# Mutating a minibinder against a bacterial response regulatory domain

The starting design is a 66-residue helical minibinder that rests its first and third helices against a bacterial response regulatory domain-containing protein. All the structures and binding outcomes here come from a structure prediction model, and none is measured in an experiment.

Target sequence: MSVATIVVVEDQPDNLKLLTTLLSLKGHQVVGLPNGDRLAEVMRTQKPVPDLVLLDIQLPGRDGYAVLEELKELPERSWKVVALTAHALPEDRARATAAGFDGYITKPIDVRTFPAEVARYLQPR

Starting binder sequence: PSIAERREEFEFRAGDLAARFFGQRSKDPAAAARTLRELFDLMDDAAKDDDPEILIQIRRLRRRLQ

Predicted complex (target, then binder):
Amino acid sequence: MSVATIVVVEDQPDNLKLLTTLLSLKGHQVVGLPNGDRLAEVMRTQKPVPDLVLLDIQLPGRDGYAVLEELKELPERSWKVVALTAHALPEDRARATAAGFDGYITKPIDVRTFPAEVARYLQPR
Amino acid sequence: PSIAERREEFEFRAGDLAARFFGQRSKDPAAAARTLRELFDLMDDAAKDDDPEILIQIRRLRRRLQ
Repeated sequence: MSVATIVVVEDQPDNLKLLTTLLSLKGHQVVGLPNGDRLAEVMRTQKPVPDLVLLDIQLPGRDGYAVLEELKELPERSWKVVALTAHALPEDRARATAAGFDGYITKPIDVRTFPAEVARYLQPR
Repeated sequence: PSIAERREEFEFRAGDLAARFFGQRSKDPAAAARTLRELFDLMDDAAKDDDPEILIQIRRLRRRLQ
């Protein structure tokens, strides 16, 4: 079983618990955050170093695009950042790609496919 | 079914029940309680196989349900 360290940023408590539970059942080490305020600190201090961040774009307060920009400032660049969003319009997807997200997962997630979809982003470059 | 197939089936069924539970908690507490009971029953049945990987998954799941 492939084991990775994944950080999930999601402001809705039950959604955060669902996402972290599904990934935990796959054997991943999962850190759940309710917003982006501590994300940069977690990325610098978490051991093992996180492999992937799942970032809700629609966070109250700090917008997920602002959080992505903060991550781009970190010296360590070994992780991927995948957007989580309820917004499926083509312009929303184009914006996420242009901002530099490595991938895009729409909410509500599909329990059957979500863990495998996440695992695809964990493959070495 | 093989050991790998049993582990995958538990994982899928447990994940599905957990998703249902978390989706129900605030909207329909009575349904959430029934779903949680189903989830505990699934874990109890799976624990009977004494499979070390499933036991680890059960501990992880119980922690997340608190």

On binder helix 1, Glu11 and Arg25 form salt bridges with target Lys26 and Asp14, respectively. Binder Phe12 lies against target Arg112, Ala19 against target Leu18 and Val111, and Phe22 against target Asp14, Lys17 and Leu18. On binder helix 3, Gln57 and Leu61 meet target Leu25, Arg60 rests on target Gly27, and Arg64 reaches target Thr21 and the backbone of Val30.

Each mutant is built on the running best and compared with it. Mutations are always in the binder.

## Around target Leu25, Lys26 and Arg112

The first mutant has glutamate in place of Asp16 and phenylalanine in place of Gln57. Asp16 only grazes target Val111, while Gln57 hydrogen-bonds to the backbone of target Leu25.

It scores above the starting design and becomes the running best. Glu16 still only grazes the target, but Phe57 now packs against target Leu25, joined by binder Arg60, which leaves target Gly27. Binder Ser26 gains a hydrogen bond to target Asp14, and binder Arg64 lets go of target Val30 and sits near target Lys17. Covering a leucine with an aromatic ring is a plausible source of the gain, although the two mutations are not separated here.

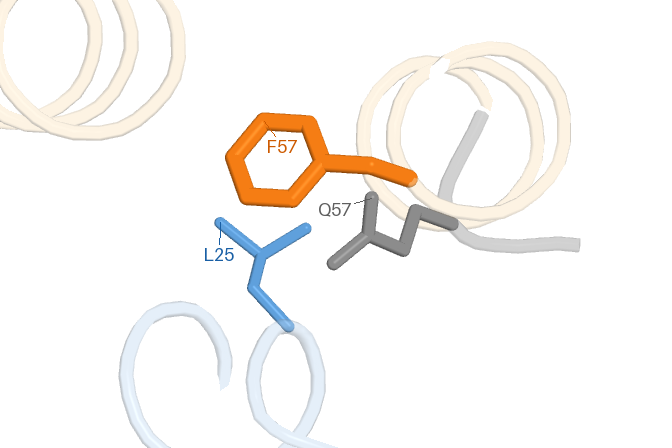
Phenylalanine in place of Gln57 beside target Leu25, with the old side chain in gray, the new one in orange and the target's residues in blue. Here and below, any dashes link polar atoms that lie close in one sampled model; the text follows the consensus of the predictions, so the two can differ.

Next come tryptophan in place of Glu11 and glutamate in place of Phe12. In the running best, Glu11 just brushes target Lys26, and Phe12 lies against target Arg112.

Computed binding goes down sharply, and the pair is dropped. The model cannot place this binder reliably, so there are no new contacts to read. Losing an acid near the lysine, adding a bulky ring or altering the packing on the arginine could each contribute.

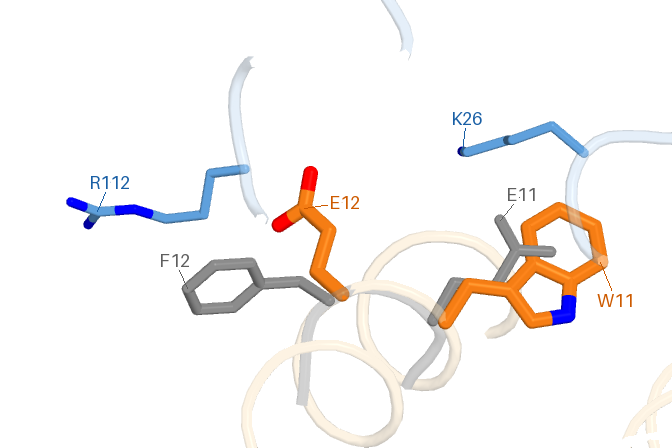
Tryptophan in place of Glu11 and glutamate in place of Phe12, with target Lys26 and Arg112.

Another mutant carries tryptophan in place of Phe12 and valine in place of Leu61. The old side chains contact target Arg112 and Leu25, respectively.

This one ranks far worse than the running best, and its pose is uncertain. Tryptophan may fit poorly by the target's loop, or the shorter valine may cover the target leucine less well. This mutant alone cannot distinguish the two.

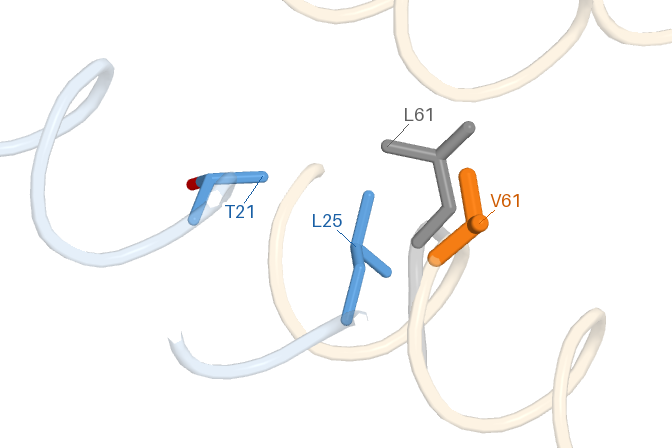
Valine in place of Leu61, with target Thr21 and Leu25.

## Along the target helix, from Lys17 to Leu25

Glutamine in place of Phe22 is paired with tyrosine in place of Leu61. Phe22 lies across target Lys17, Leu18 and Thr21, and Leu61 sits on target Leu25.

The mutant is predicted to bind much more weakly and is set aside. No dependable pose emerges. Both mutations bring polar groups into packing positions, where burial could be costly unless they find hydrogen-bond partners.

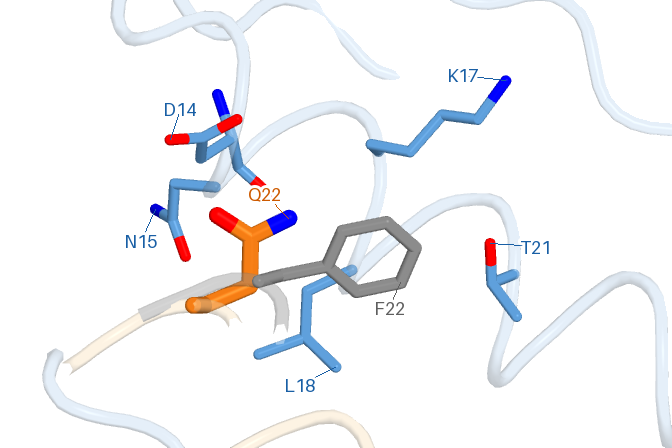
Glutamine in place of Phe22, overlaid on the earlier design's pose, with target Asp14, Asn15, Lys17, Leu18 and Thr21.

Now take asparagine in place of Phe12 together with tyrosine in place of Phe22. The first ring rests on target Arg112, and the second on target Lys17, Leu18 and Thr21.

Computed binding goes up, and both mutations are carried forward. Asn12 keeps the contact with target Arg112, and Tyr22 stays on target Lys17 and Leu18. Binder Glu16 gains a salt bridge to that arginine, while binder Ser26 loses its hydrogen bond to target Asp14. The smaller asparagine may leave room for the charges to pair while tyrosine preserves aromatic packing, but neither can be credited alone.

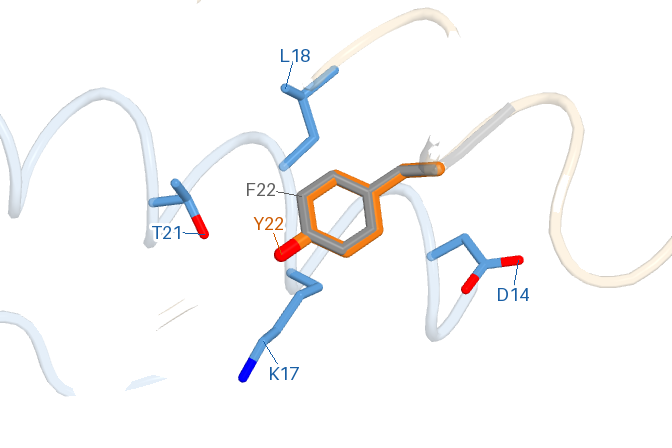
Tyrosine in place of Phe22, with target Asp14, Lys17, Leu18 and Thr21.

The following mutant has isoleucine in place of Ala19 and methionine in place of Leu61. Ala19 touches target Leu18, and Leu61 touches target Leu25.

It scores far below the running best, with no trustworthy placement on the target. Both new residues are hydrophobic, so shape is the likelier problem. Isoleucine may crowd a space suited to a methyl group, or flexible methionine may pack less neatly than leucine.

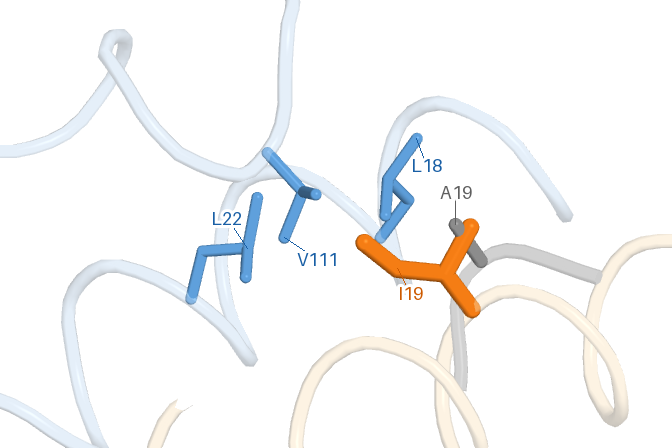
Isoleucine in place of Ala19, with target Leu18, Leu22 and Val111.

Glutamate in place of Arg64 reverses a charge near the end of helix 3. The arginine packs along target Lys17, Thr20 and Thr21 and hydrogen-bonds to both threonines. It also has a backbone hydrogen bond with the lysine, whose positive charge lies close to its own.

This mutant is predicted to bind more tightly and takes over as the running best. Glu64 retains the backbone bond, forms a salt bridge with target Lys17, rests on target Thr21 and Ser24, and hydrogen-bonds to that serine. Binder Tyr22 also gains contact with target Thr21. Turning a repulsion into an attraction is the likely reason.

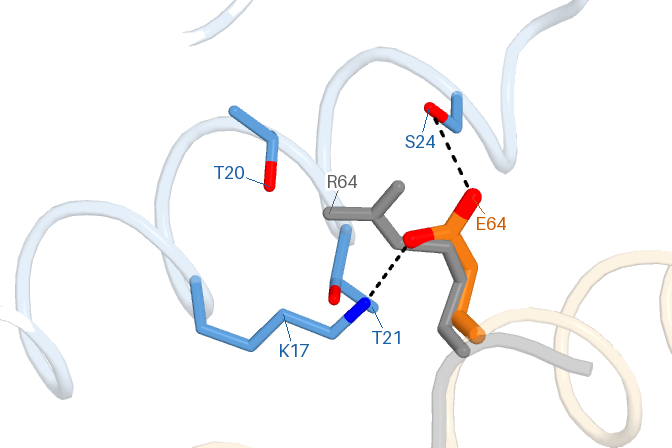
Glutamate in place of Arg64, with target Lys17, Thr20, Thr21 and Ser24.

## The middle of binder helix 1 and the length of helix 3

Alanine in place of Gly15 adds a methyl group where helix 1 only skims target Leu22 and Val111.

The mutant ranks better, so Ala15 stays. Its contacts remain just as light and do not explain the gain. One possibility is that replacing glycine restricts the backbone and helps the helix hold its shape.

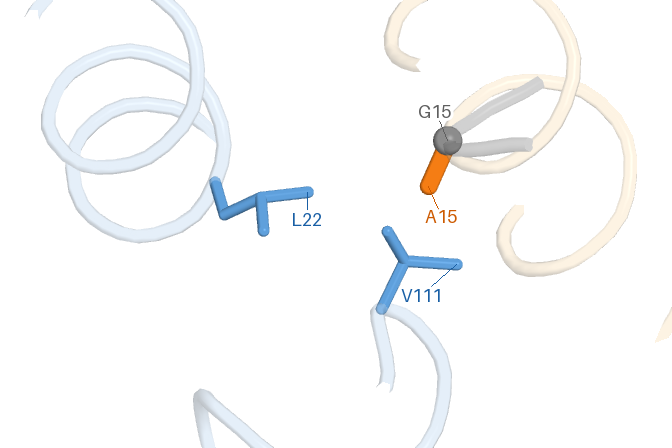
Alanine in place of Gly15, with target Leu22 and Val111.

Serine in place of Leu55 changes a helix 3 residue that has no lasting contact with the target.

Computed binding is about unchanged, and the running best keeps its leucine. Serine does not engage the target either, which suggests that this position contributes little to the interface.

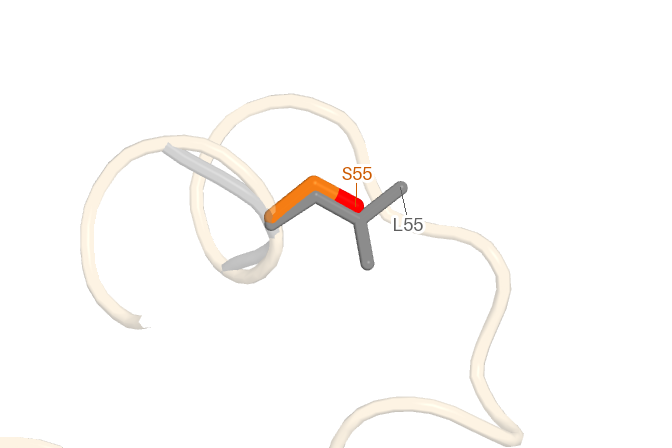
Serine in place of Leu55, with no target residue near enough to be drawn.

Histidine in place of Glu64 replaces the acid that pairs with target Lys17 and touches target Thr21 and Ser24.

It scores below the running best, and Glu64 is retained. Histidine preserves the packing, the backbone bond and the hydrogen bond to target Ser24, but makes no salt bridge. With so much else intact, the comparison points to the negative charge as glutamate's advantage.

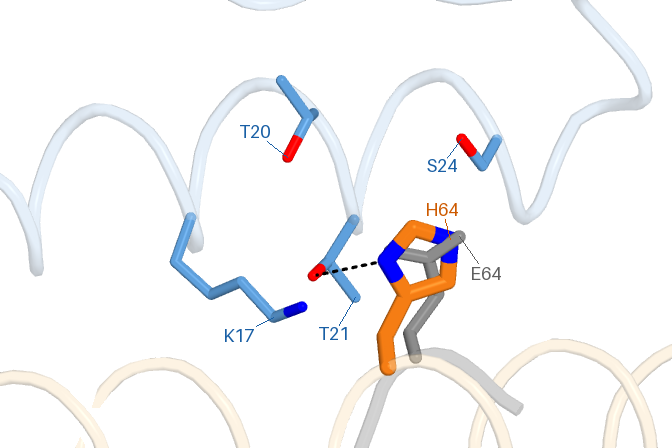
Histidine in place of Glu64, with target Lys17, Thr20, Thr21 and Ser24.

Valine in place of Ala15 enlarges a side chain that lightly touches target Leu22 and Val111.

The two designs rank about level, and alanine remains. Valine packs against both target residues, and binder Ser26 regains its hydrogen bond to target Asp14. These extra contacts may be worth little, or valine's poorer fit to a helical backbone may cancel their benefit.

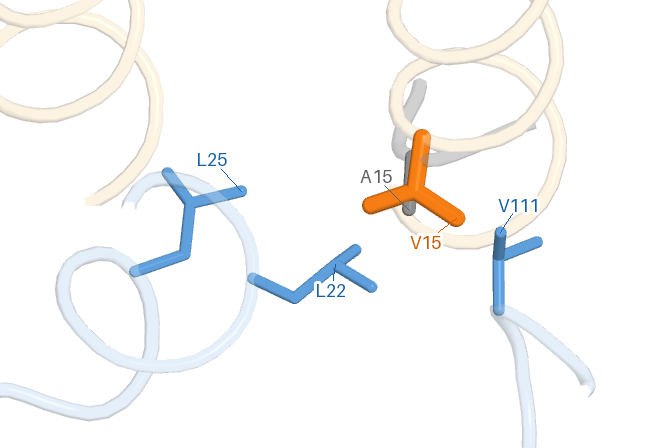
Valine in place of Ala15, with target Leu22, Leu25 and Val111.

Isoleucine in place of Tyr22 comes together with aspartate in place of Glu64. In the running best, Tyr22 covers target Lys17, Leu18 and Thr21 and hydrogen-bonds to the threonine. Glu64 links target Lys17 and Ser24.

Computed binding goes down, and neither mutation is kept. Ile22 contacts target Asp14, Lys17 and Leu18 but misses Thr21. Asp64 keeps the backbone bond and hydrogen-bonds to target Thr21, yet loses the salt bridge and the serine contact. Binder Glu16 adds some packing on target Arg112. Aspartate may be too short to place its charge well, though losing the tyrosine ring could matter as much.

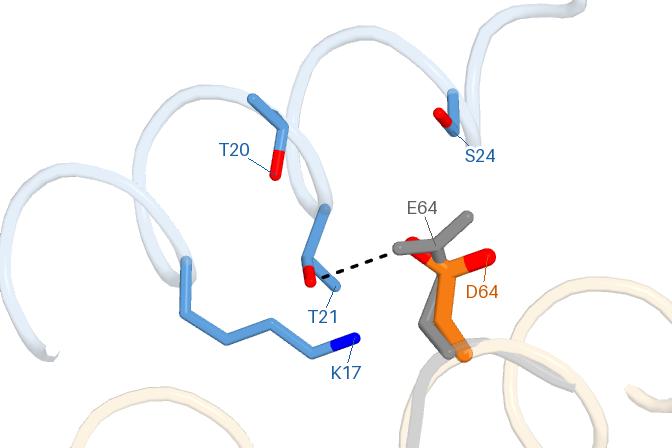
Aspartate in place of Glu64, with target Lys17, Thr20, Thr21 and Ser24.

Serine in place of Ala15 adds a hydroxyl where alanine grazes target Leu22 and Val111.

The mutant scores about the same as the running best and is not adopted. Serine brushes those residues and target Leu25, and binder Ser26 picks up the hydrogen bond to target Asp14. Since alanine, valine and serine fare alike, the benefit at position 15 seems to come from replacing glycine more than from any particular contact.

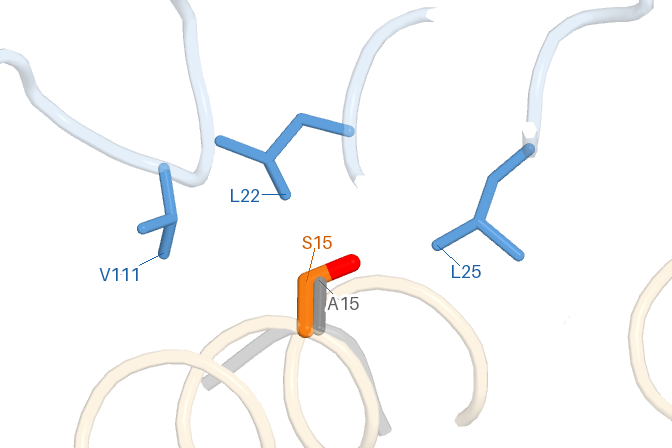
Serine in place of Ala15, with target Leu22, Leu25 and Val111.

## Binder helix 3 over target Leu25, and positions beyond the contact face

Leucine in place of Phe57 exchanges the ring lying on target Leu25 for a smaller hydrophobic side chain.

The mutant is predicted to bind far more weakly, so Phe57 stays. Leu57 still contacts target Leu25, but binder Arg60 loses a hydrogen bond to that residue's backbone. Binder Asn12 comes away from target Arg112, and binder Tyr22 no longer packs against target Thr21, although Glu64 gains a hydrogen bond to target Thr20. Changes on both binder helices suggest that the ring helps seat the whole interface.

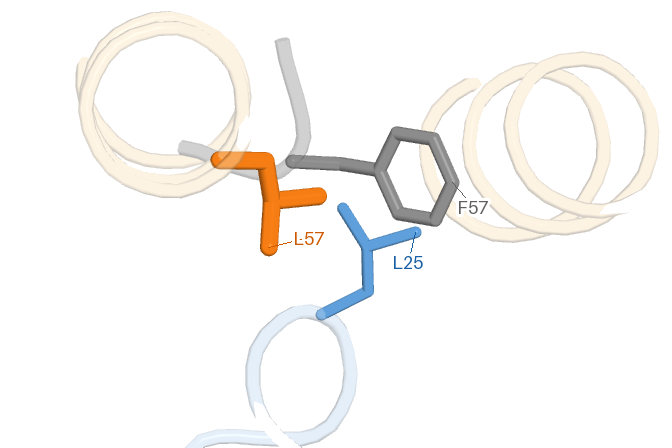
Leucine in place of Phe57, with target Leu25.

Valine in place of Leu61 now appears on its own, at another position that rests on target Leu25.

Computed binding falls steeply, and the leucine is kept. Val61 still reaches target Leu25. Binder Tyr22 loses its hydrogen bond to target Thr21 while Glu64 gains one, and binder Ala19 and Ser26 add contacts with target Val111 and Asp14. These exchanges hardly explain so large a drop. Valine is shorter and branches closer to the backbone, so it may pack less well or weaken the helix. It could also account for the earlier loss when it was paired with Trp12.

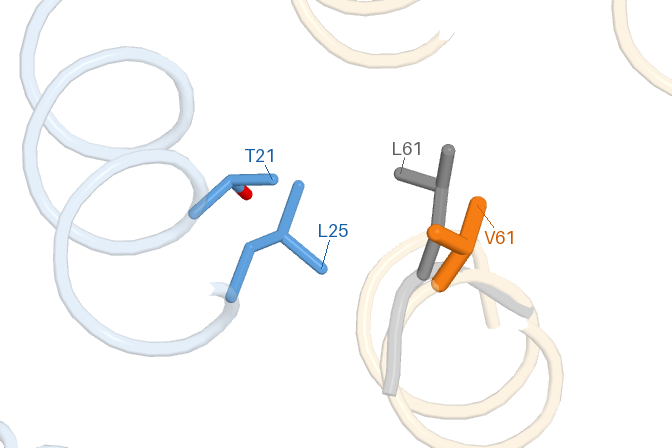
Valine in place of Leu61, beside target Thr21 and Leu25.

Glutamate in place of Asp45, on helix 2, is combined with valine in place of Ile56, on helix 3. Neither original residue makes persistent contact with the target.

The ranking hardly moves, and the running best is unchanged. The new side chains also stay clear of the target, which probably explains why these conservative mutations are tolerated.

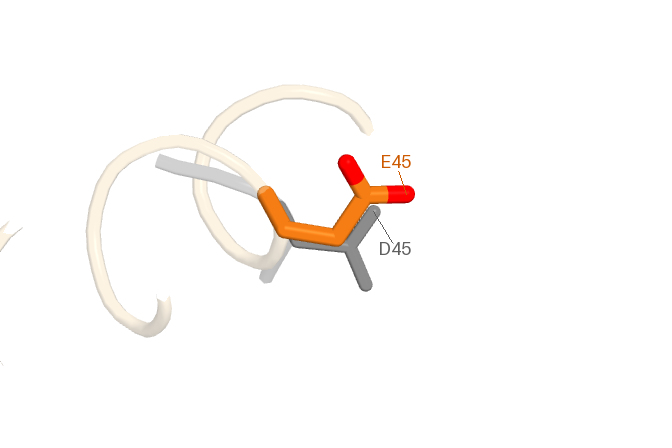
Glutamate in place of Asp45, with no target residue within drawing range.

Another pair is tyrosine in place of Arg60 and glutamate in place of Leu61. Both old residues lie against target Leu25, and Arg60 also hydrogen-bonds to its backbone.

This mutant ranks far worse and is discarded. The binder shifts position, leaving Tyr60 grazing target Thr20 and Glu61 hydrogen-bonded to target Thr21. Binder Ala14 now meets target Leu25, and binder Phe57 meets target Ser24. Binder Tyr22 trades target Thr21 for Asp14, and binder Asn12 loses target Arg112. A carboxylate is a poor partner for a leucine and may drive the shift, but the lost arginine could share the blame.

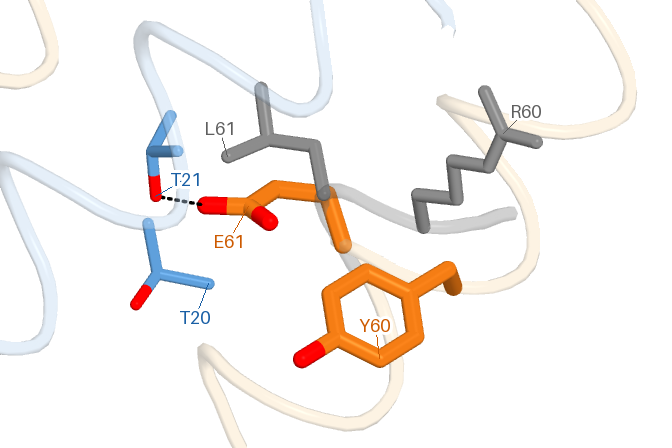
Tyrosine in place of Arg60 and glutamate in place of Leu61, with the old binder overlaid on the new pose and target Thr20 and Thr21 drawn.

Histidine in place of Asn12 is tried with leucine in place of Phe57. The old residues contact target Arg112 and Leu25, respectively.

The mutant scores below the running best and is not carried forward. His12 has no stable target contact, and Leu57 only skims target Leu25. Binder Leu61 loses its packing on that leucine, as does Tyr22 on target Thr21. Leu57 is the likelier cause, given its large cost alone. The drop is smaller with histidine present, for reasons the contacts do not reveal.

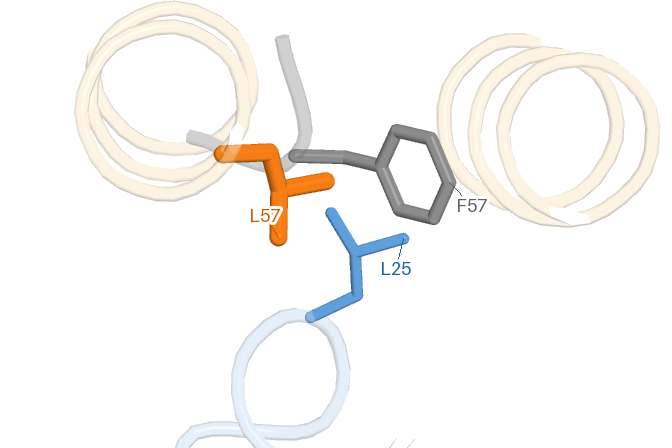
Leucine in place of Phe57, next to target Leu25.

## The whole interface

The overall best is the design that acquired Ala15. It carries Asn12, Ala15, Glu16, Tyr22, Phe57 and Glu64, ranks far better than the start, and has a confidently predicted interface.

Final binder sequence: PSIAERREEFENRAAELAARFYGQRSKDPAAAARTLRELFDLMDDAAKDDDPEILIFIRRLRRELQ

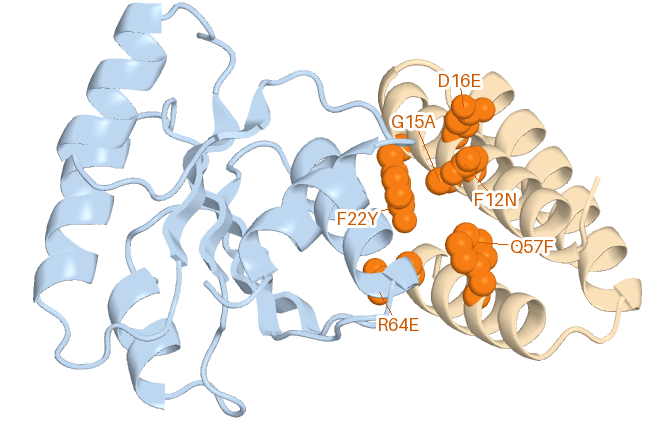
The whole final complex, with the target in pale blue, the binder in pale orange and the side chains that differ from the start as orange spheres.

On binder helix 3, the predictions favor a closely fitted cover for target Leu25: an aromatic Phe57, a leucine at 61, and Arg60 lying alongside and bonding to the target backbone. At position 64 they favor glutamate, which has the charge to pair with target Lys17 and the length to reach target Ser24.

On binder helix 1, they favor an aromatic residue at 22 over target Lys17, Leu18 and Thr21, with tyrosine also bonding to the threonine. Small Ala19 rests on target Leu18, and Arg25 pairs with target Asp14. Asn12 and Glu16 engage target Arg112, with Glu16 also against target Val111. None of these positions is mutated alone, so their individual roles are less certain. Position 15 does about equally well with alanine, serine or valine.

The predictions argue against glycine at binder position 15, leucine at 57, valine at 61, and arginine or histidine at 64. Every mutant that replaces Leu61 ranks far worse, so it is best left alone, while the mutations tried away from the interface, at 45, 55 and 56, make little difference to computed binding.